The target was an isochorismatase from Clostridia, possibly a single domain of it.

Target sequence: MNKALLVIDVQRVFIGEGHHKLFDYREDLLSDINGIIEDNKDNTVIYIYNYMKRNFINKLAPFHMYENTFESEPAEALNIISDYKFVKYEGNAFSNPDLDKLLKEKGIDTVEVIGLDGGACVPMTALGAAEKGYKVIVNSKGTDTFKLRANRKRKLEKKLKELGAEFK

Starting minibinder sequence: MEALLERFGVTDEEIEEMFRRAKLTEEEEEALYEAISPDLEALWEIAVLAEDGGIDEEDLPETKAALRRVLEKIKERARQ

Here is the predicted structure of the unmutated complex.
Amino acid sequence: MNKALLVIDVQRVFIGEGHHKLFDYREDLLSDINGIIEDNKDNTVIYIYNYMKRNFINKLAPFHMYENTFESEPAEALNIISDYKFVKYEGNAFSNPDLDKLLKEKGIDTVEVIGLDGGACVPMTALGAAEKGYKVIVNSKGTDTFKLRANRKRKLEKKLKELGAEFK
Amino acid sequence: MEALLERFGVTDEEIEEMFRRAKLTEEEEEALYEAISPDLEALWEIAVLAEDGGIDEEDLPETKAALRRVLEKIKERARQ
């Protein structure tokens, strides 16, 4: 087994000191994420960051995360142990083709996902990995779900289970 | 949120035109955003629920009301 850990959207706007008031992820999530990163220090660890496109509709969003802004930076307390990072503008991190390219170059066969949101980008990226033929692990200790996404989480996780994803 | 606005026939180009006509200073734009921030939060929460595909704009009077309030505030600024 050659495993990569994907750390998804752990950014200042969502979590940590000074996060946006809309987001209320559990207090111990960053600590749990950092523990999982440490457990994977001998594996490939990849950081995924989401940006909003600068358009007028996004100007009307109640929070922002544009490229080159403080809000879009990695959470201050996030443990960064590798230089592998990819940017995305959609929920599925495999929308950036360089992610799959790196995974193939390293001979990765198994993808473990953690980060935010447990009802959006995390399971959407897990589905993207499954569709690309990777064995998928969703680590629930390293995720949390925005209060209004419970139904979406359930639907996406049902699809993941049908595709044989492991939940731990 | 983009998908929700598109259901009501609101495009990025339409919003751009409203801002362009308003010719707001940075201070005025901050004041606008502050004034409509509760409406933006309400719209965003509804858009998150709509991600499940179970919300129709015809069934959401609050969605229509919140969008209307936001659009009217932008239009008022565009009239100068």

All structures and binding effects described here came from computed models of the complex and their evaluation, not from measurements.

The first variant carried p.Asp52Ser. In the starting design, which served as the reference until a variant improved on it, the binder's loop residue Asp52 lay against target Asn151 and Arg152 and hydrogen-bonded to the Arg152 backbone. The predicted effect was strongly negative. The binder could no longer be placed reliably, perhaps because a short, neutral serine could not stand in for a carboxylate beside this basic patch.

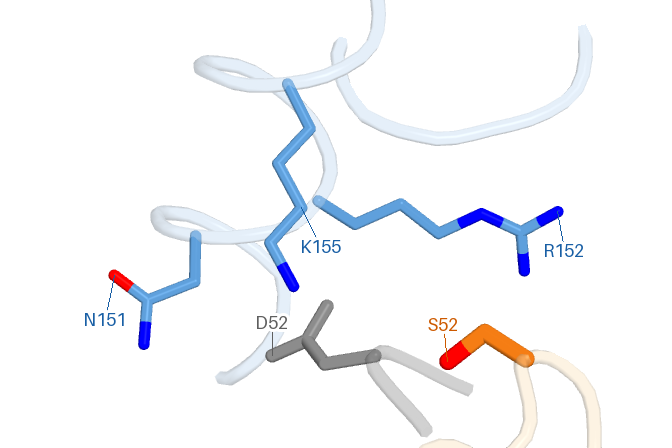
The p.Asp52Ser variant is overlaid on the reference pose near target Asn151, Arg152 and Lys155, with the old side chain gray, the new one orange and target residues blue. The close-ups each come from a single predicted structure, whose polar contacts are dashed; only those that persist from model to model count as bonds in the text.

In the binder's second helix, p.Glu16Asn was combined with p.Phe19Leu. Both original residues touched target Phe56, and Phe19 also reached Lys59. The pair was predicted to be severely damaging. No dependable binding mode emerged. Smaller side chains may have left Phe56 poorly covered, but the two effects could not be separated.

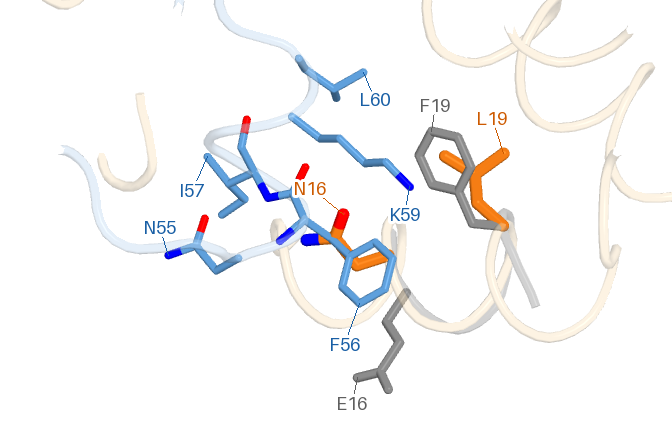
Replacements p.Glu16Asn and p.Phe19Leu are overlaid on the reference pose beside target Phe56, Lys59 and Leu60.

On the same helix, p.Asp12Asn altered a residue that rested on target Asn55, Phe56 and Ile57 and hydrogen-bonded to the backbone of the latter two. This was predicted to be tolerated, without improving on the reference. Asparagine kept all these contacts, suggesting that size and hydrogen bonding mattered more here than charge.

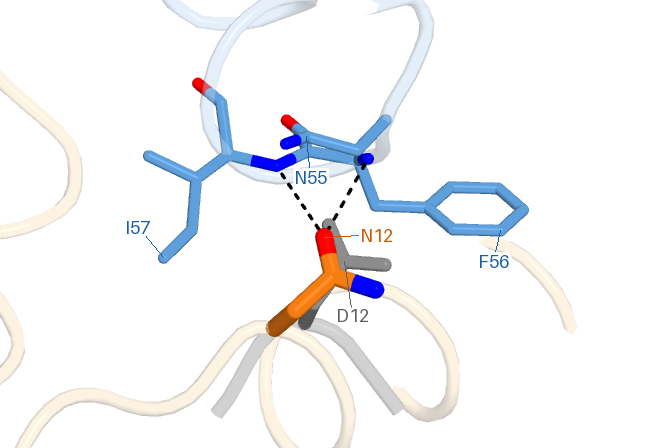
Replacement p.Asp12Asn is shown with target Asn55, Phe56 and Ile57.

Another variant joined p.Ile15Ala, at a second-helix residue touching target Phe56 and Leu60, with p.Asp52Gln, at the loop residue facing target Asn151 and Arg152. Their predicted effect was very negative. The model gave no trustworthy placement. Lost hydrophobic bulk, lost charge or both could have been responsible.

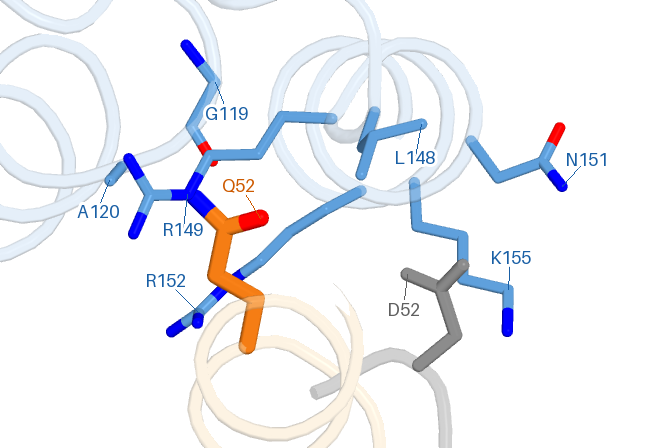
Replacement p.Asp52Gln is overlaid on the reference pose near target Leu148, Arg149, Asn151, Arg152 and Lys155.

In the binder's third helix, Glu41 formed a salt bridge with target Lys21 and leaned on Leu22 and Pro62. Its replacement, p.Glu41Pro, was predicted to be highly damaging. The arrangement of the complex became uncertain. Proline cannot form that salt bridge and lacks the backbone NH that a helix needs, so it probably also distorted a major binding element.

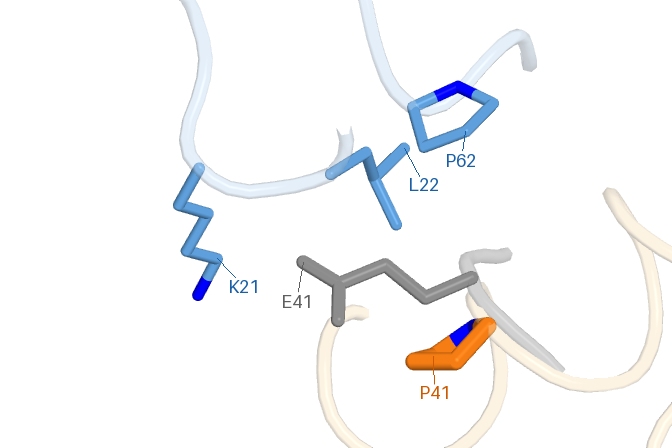
Replacement p.Glu41Pro is overlaid on the reference pose beside target Lys21, Leu22 and Pro62.

Near the start of the first helix, p.Glu2Pro changed a residue lying against target Ile57. The predicted effect was negative. Proline only grazed Ile57, and although binder Ile15 now reached that residue, binder Asp12 lost its contacts with target Asn55 and Phe56, including the hydrogen bond to the Phe56 backbone. A local shift in the binder's seating seemed the likely cause.

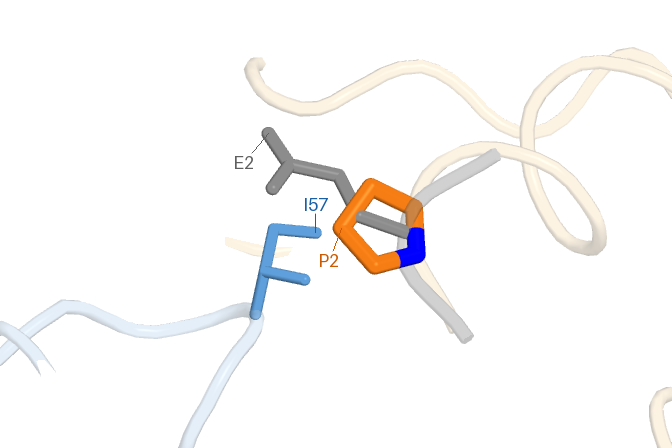
Replacement p.Glu2Pro is shown next to target Ile57.

Replacements p.Leu5Phe and p.Glu14Asp were tested together. Leu5, in the first helix, touched target Ile57, while Glu14, in the second, had no lasting contact with the target. The variant was predicted to be highly advantageous and became the reference. Phe5 spanned target Ile57 and Leu60, and Asp14 stayed out of the interface. Binder Met1 and Leu43 gained contacts with target Ala61 and Leu60, respectively, and binder Glu2 hydrogen-bonded to target Asn55. Fuller coverage of the hydrophobic patch by the ring was a plausible explanation, though neither replacement was tested alone.

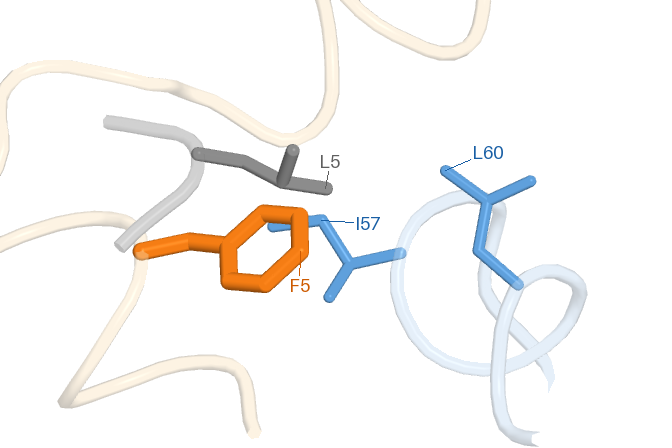
Replacement p.Leu5Phe is shown with target Ile57 and Leu60.

On that background, p.Ser37Gln lengthened a third-helix side chain that only brushed target Lys21. The predicted effect was positive, and this variant took over as the reference. Gln37 itself made just a marginal contact, with target Pro62. Binder Tyr33 settled against Pro62 and binder Ile74 against target Leu60, while binder Leu43 left Leu60 and the backbone of binder Gly53 lost a hydrogen bond to target Lys155. These mixed changes did not clearly explain the gain.

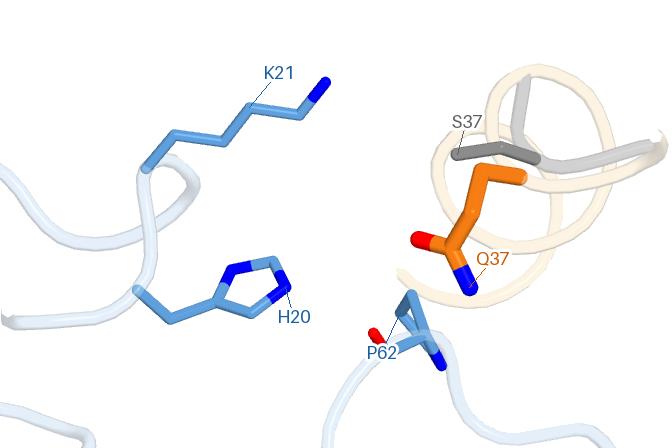
Replacement p.Ser37Gln is shown near target His20, Lys21 and Pro62.

One turn along, p.Leu40Ser removed a hydrophobic side chain that touched target Leu60 and Pro62. The predicted effect was neutral, leaving the reference in place. Serine retained only Pro62. Binder Met1 also lost Leu60, and binder Tyr33 lost its hydrogen bond to the target's Ala61 backbone. However, binder Ile36 picked up Leu60, and binder Asp52 gained contacts with target Asn151 and Arg152, which may have compensated.

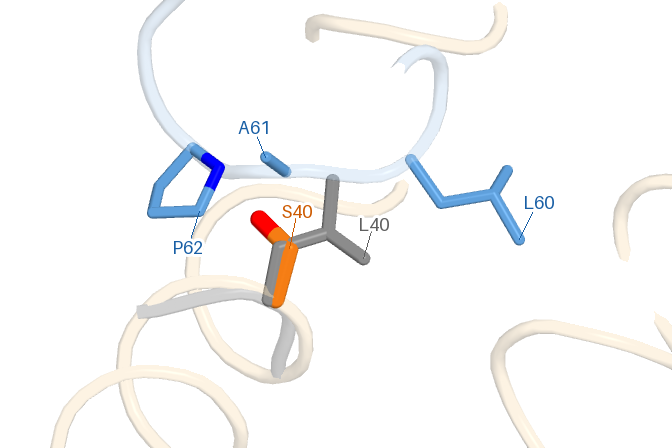
Replacement p.Leu40Ser is shown with target Leu60, Ala61 and Pro62.

Trp44, also in the binder's third helix, nestled among target Leu22, Phe23, Pro62, Phe63 and Phe146. The variant p.Trp44Tyr was predicted to be tolerated and was not carried forward. Tyrosine kept every partner except Phe23, so either aromatic side chain appeared to suit this hydrophobic cluster.

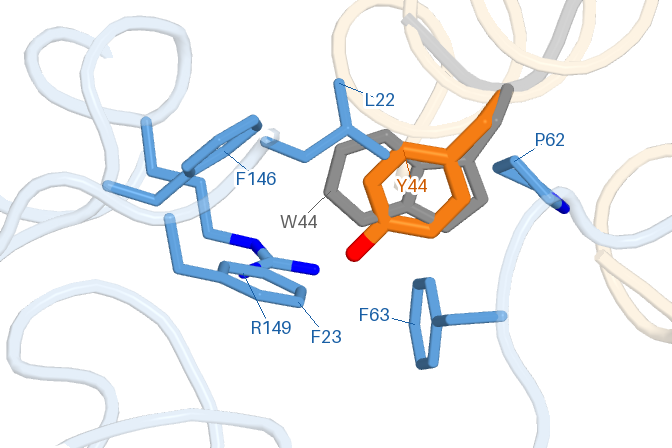
Replacement p.Trp44Tyr is shown among target Leu22, Phe23, Pro62, Phe63 and Phe146.

Next, p.Asp52Gln was paired with p.Arg77Leu. In the current reference, Asp52 formed a salt bridge with target Arg152, whereas Arg77, in the fourth helix, had no persistent target contact. The combination was predicted to be very damaging. Gln52 scarcely reached Arg152, and Leu77 made no stable contact either. Losing the charge pair was a likely factor, but an indirect effect of Leu77 could not be excluded.

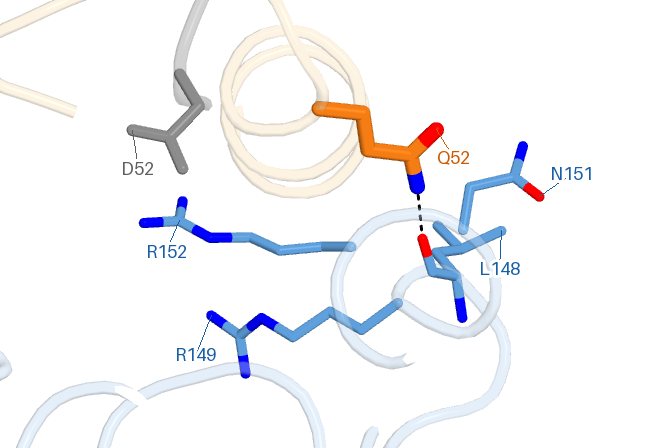
Replacement p.Asp52Gln is shown near target Leu148, Arg149, Asn151 and Arg152, with the reference binder overlaid on the variant's pose.

With p.Phe5Ser, the first-helix ring covering target Ile57 and Leu60 gave way to a small polar group. The predicted effect was sharply negative. Serine hardly touched Ile57 and missed Leu60, while binder Glu2 and Tyr33 lost their packing against target Ile57 and Pro62, respectively. New contacts from binder Asp52 to target Asn151 and the Arg152 backbone did not make up for this. Together with the leucine and phenylalanine designs, the result suggested that position 5 needed hydrophobic bulk.

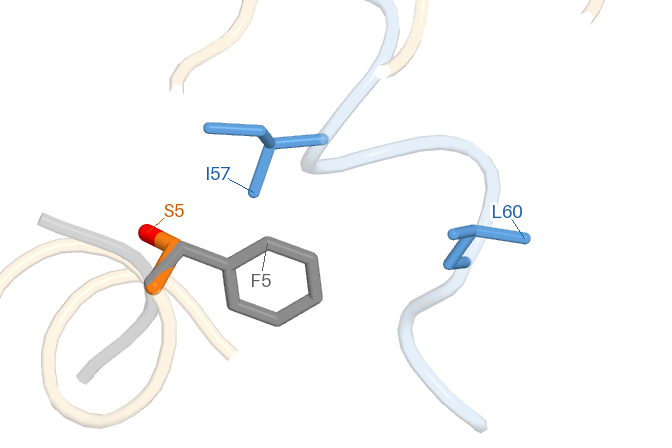
Replacement p.Phe5Ser is shown with target Ile57 and Leu60.

In the fourth helix, p.Arg68Asp reversed the charge of a residue with no sustained target contact. It was predicted to be advantageous, making this variant the new reference. Asp68 also stayed clear of the target, but binder Asp52 now lay against target Arg152 and formed a salt bridge with Lys155, and binder Val70 met target Leu60. The benefit was presumably indirect, perhaps through a subtle repositioning or a more negative binder facing a basic surface.

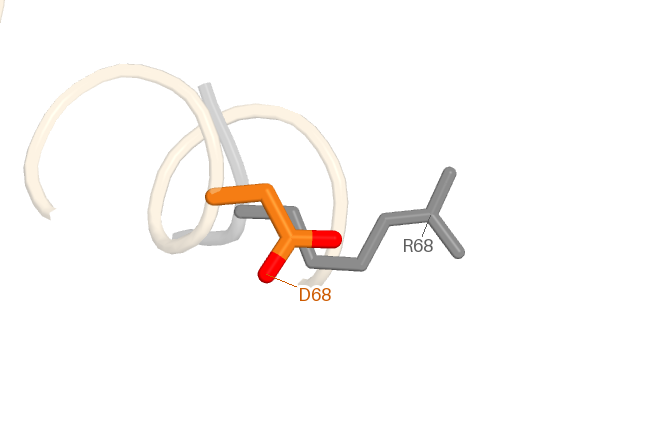
Replacement p.Arg68Asp is shown with no target residue close enough to be drawn.

A further variant combined p.Ile15Ala with p.Gly54Asp. Ile15 rested on target Phe56 and Leu60, while the loop residue Gly54 had no regular target partner. For this pair, the predicted effect was negative. Ala15 kept Phe56 but fell short of Leu60, and Asp54 found no steady partner. Thinner hydrophobic packing would fit both variants containing Ala15, although replacing a flexible glycine could also have strained the loop.

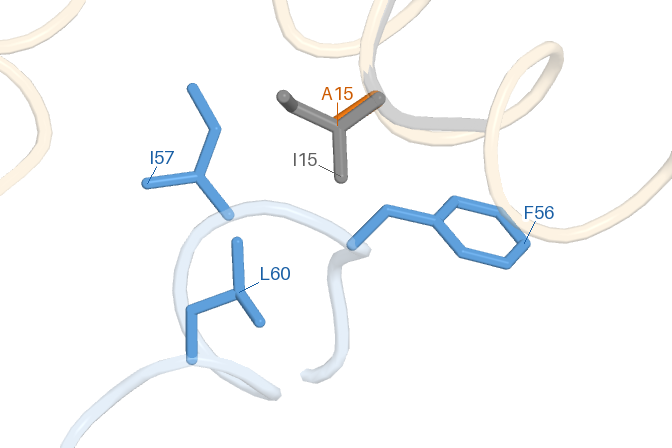
Replacement p.Ile15Ala is shown with target Phe56, Ile57 and Leu60.

Replacement p.Glu16Gln took the charge off a second-helix residue lying against target Phe56. It was predicted to be tolerated, and the reference stood. Glutamine preserved the contact, which probably depended on the length of the side chain more than on its charge.

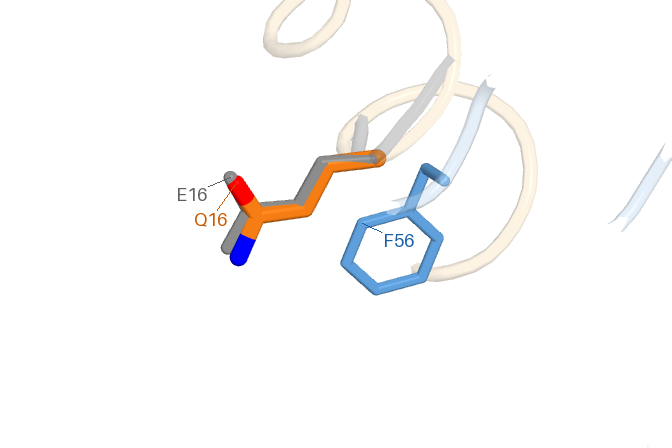
Replacement p.Glu16Gln is shown beside target Phe56.

Tested alone, p.Asp52Gln changed the loop residue that now touched target Arg152 and formed a salt bridge with Lys155. The predicted effect was negative. Gln52 still touched Arg152 and hydrogen-bonded to the backbone of target Leu148, and its own backbone bonded to Lys155, but the salt bridge was gone. Every variant with serine or glutamine here had fared worse, suggesting that neutral hydrogen bonds could not substitute for the negative charge.

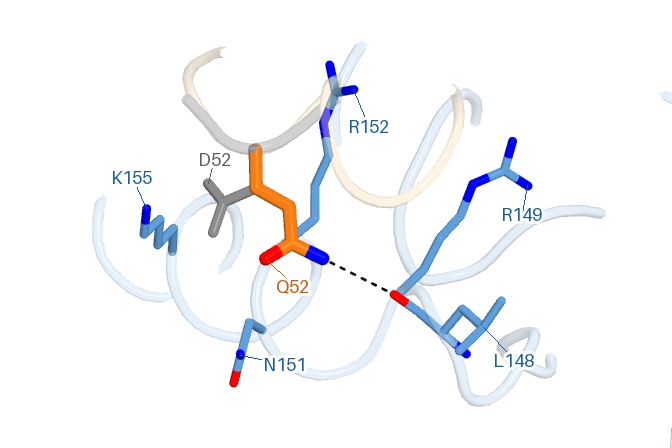
Replacement p.Asp52Gln is shown with target Leu148, Arg152 and Lys155.

The best design overall carried p.Leu5Phe, p.Glu14Asp, p.Ser37Gln and p.Arg68Asp. Its interface was modelled with confidence, and it was predicted to bind far better than the starting design.

Final minibinder sequence: MEALFERFGVTDEDIEEMFRRAKLTEEEEEALYEAIQPDLEALWEIAVLAEDGGIDEEDLPETKAALDRVLEKIKERARQ

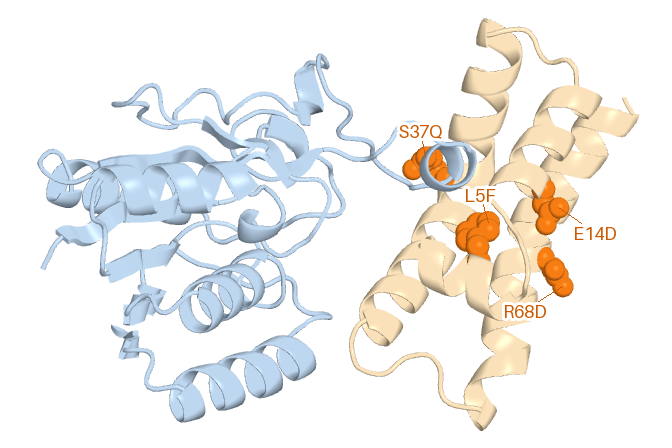
The whole final complex is shown with the target pale blue, the binder pale orange and the side chains that differ from the start as orange spheres.

Overall, the predictions favored hydrophobic coverage of target Phe56, Ile57 and Leu60, supplied by binder Phe5, Ile15 and Phe19, with Val70 and Ile74 also meeting Leu60. They accepted tryptophan or tyrosine at binder position 44, against the cluster around target Pro62, Phe63 and Phe146, while binder Tyr33 bonded to the backbone near Pro62. Around these patches, the favored design placed acids opposite the target's basic residues: Glu29 at Lys59, Glu41 at Lys21, Glu51 at Arg149 and Arg152, and Asp52 at Lys155. Of these, the charge of Asp52 had the clearest support. Charge appeared dispensable at binder positions 12 and 16 when an amide of similar size took over, and position 40 tolerated serine. Gln37 and Asp68 were favored despite little or no direct contact. The predictions argued against serine at binder position 5, neutral residues at 52 and proline at 2 or 41, and, less certainly because those replacements came in pairs, against smaller side chains at 15, 16 and 19.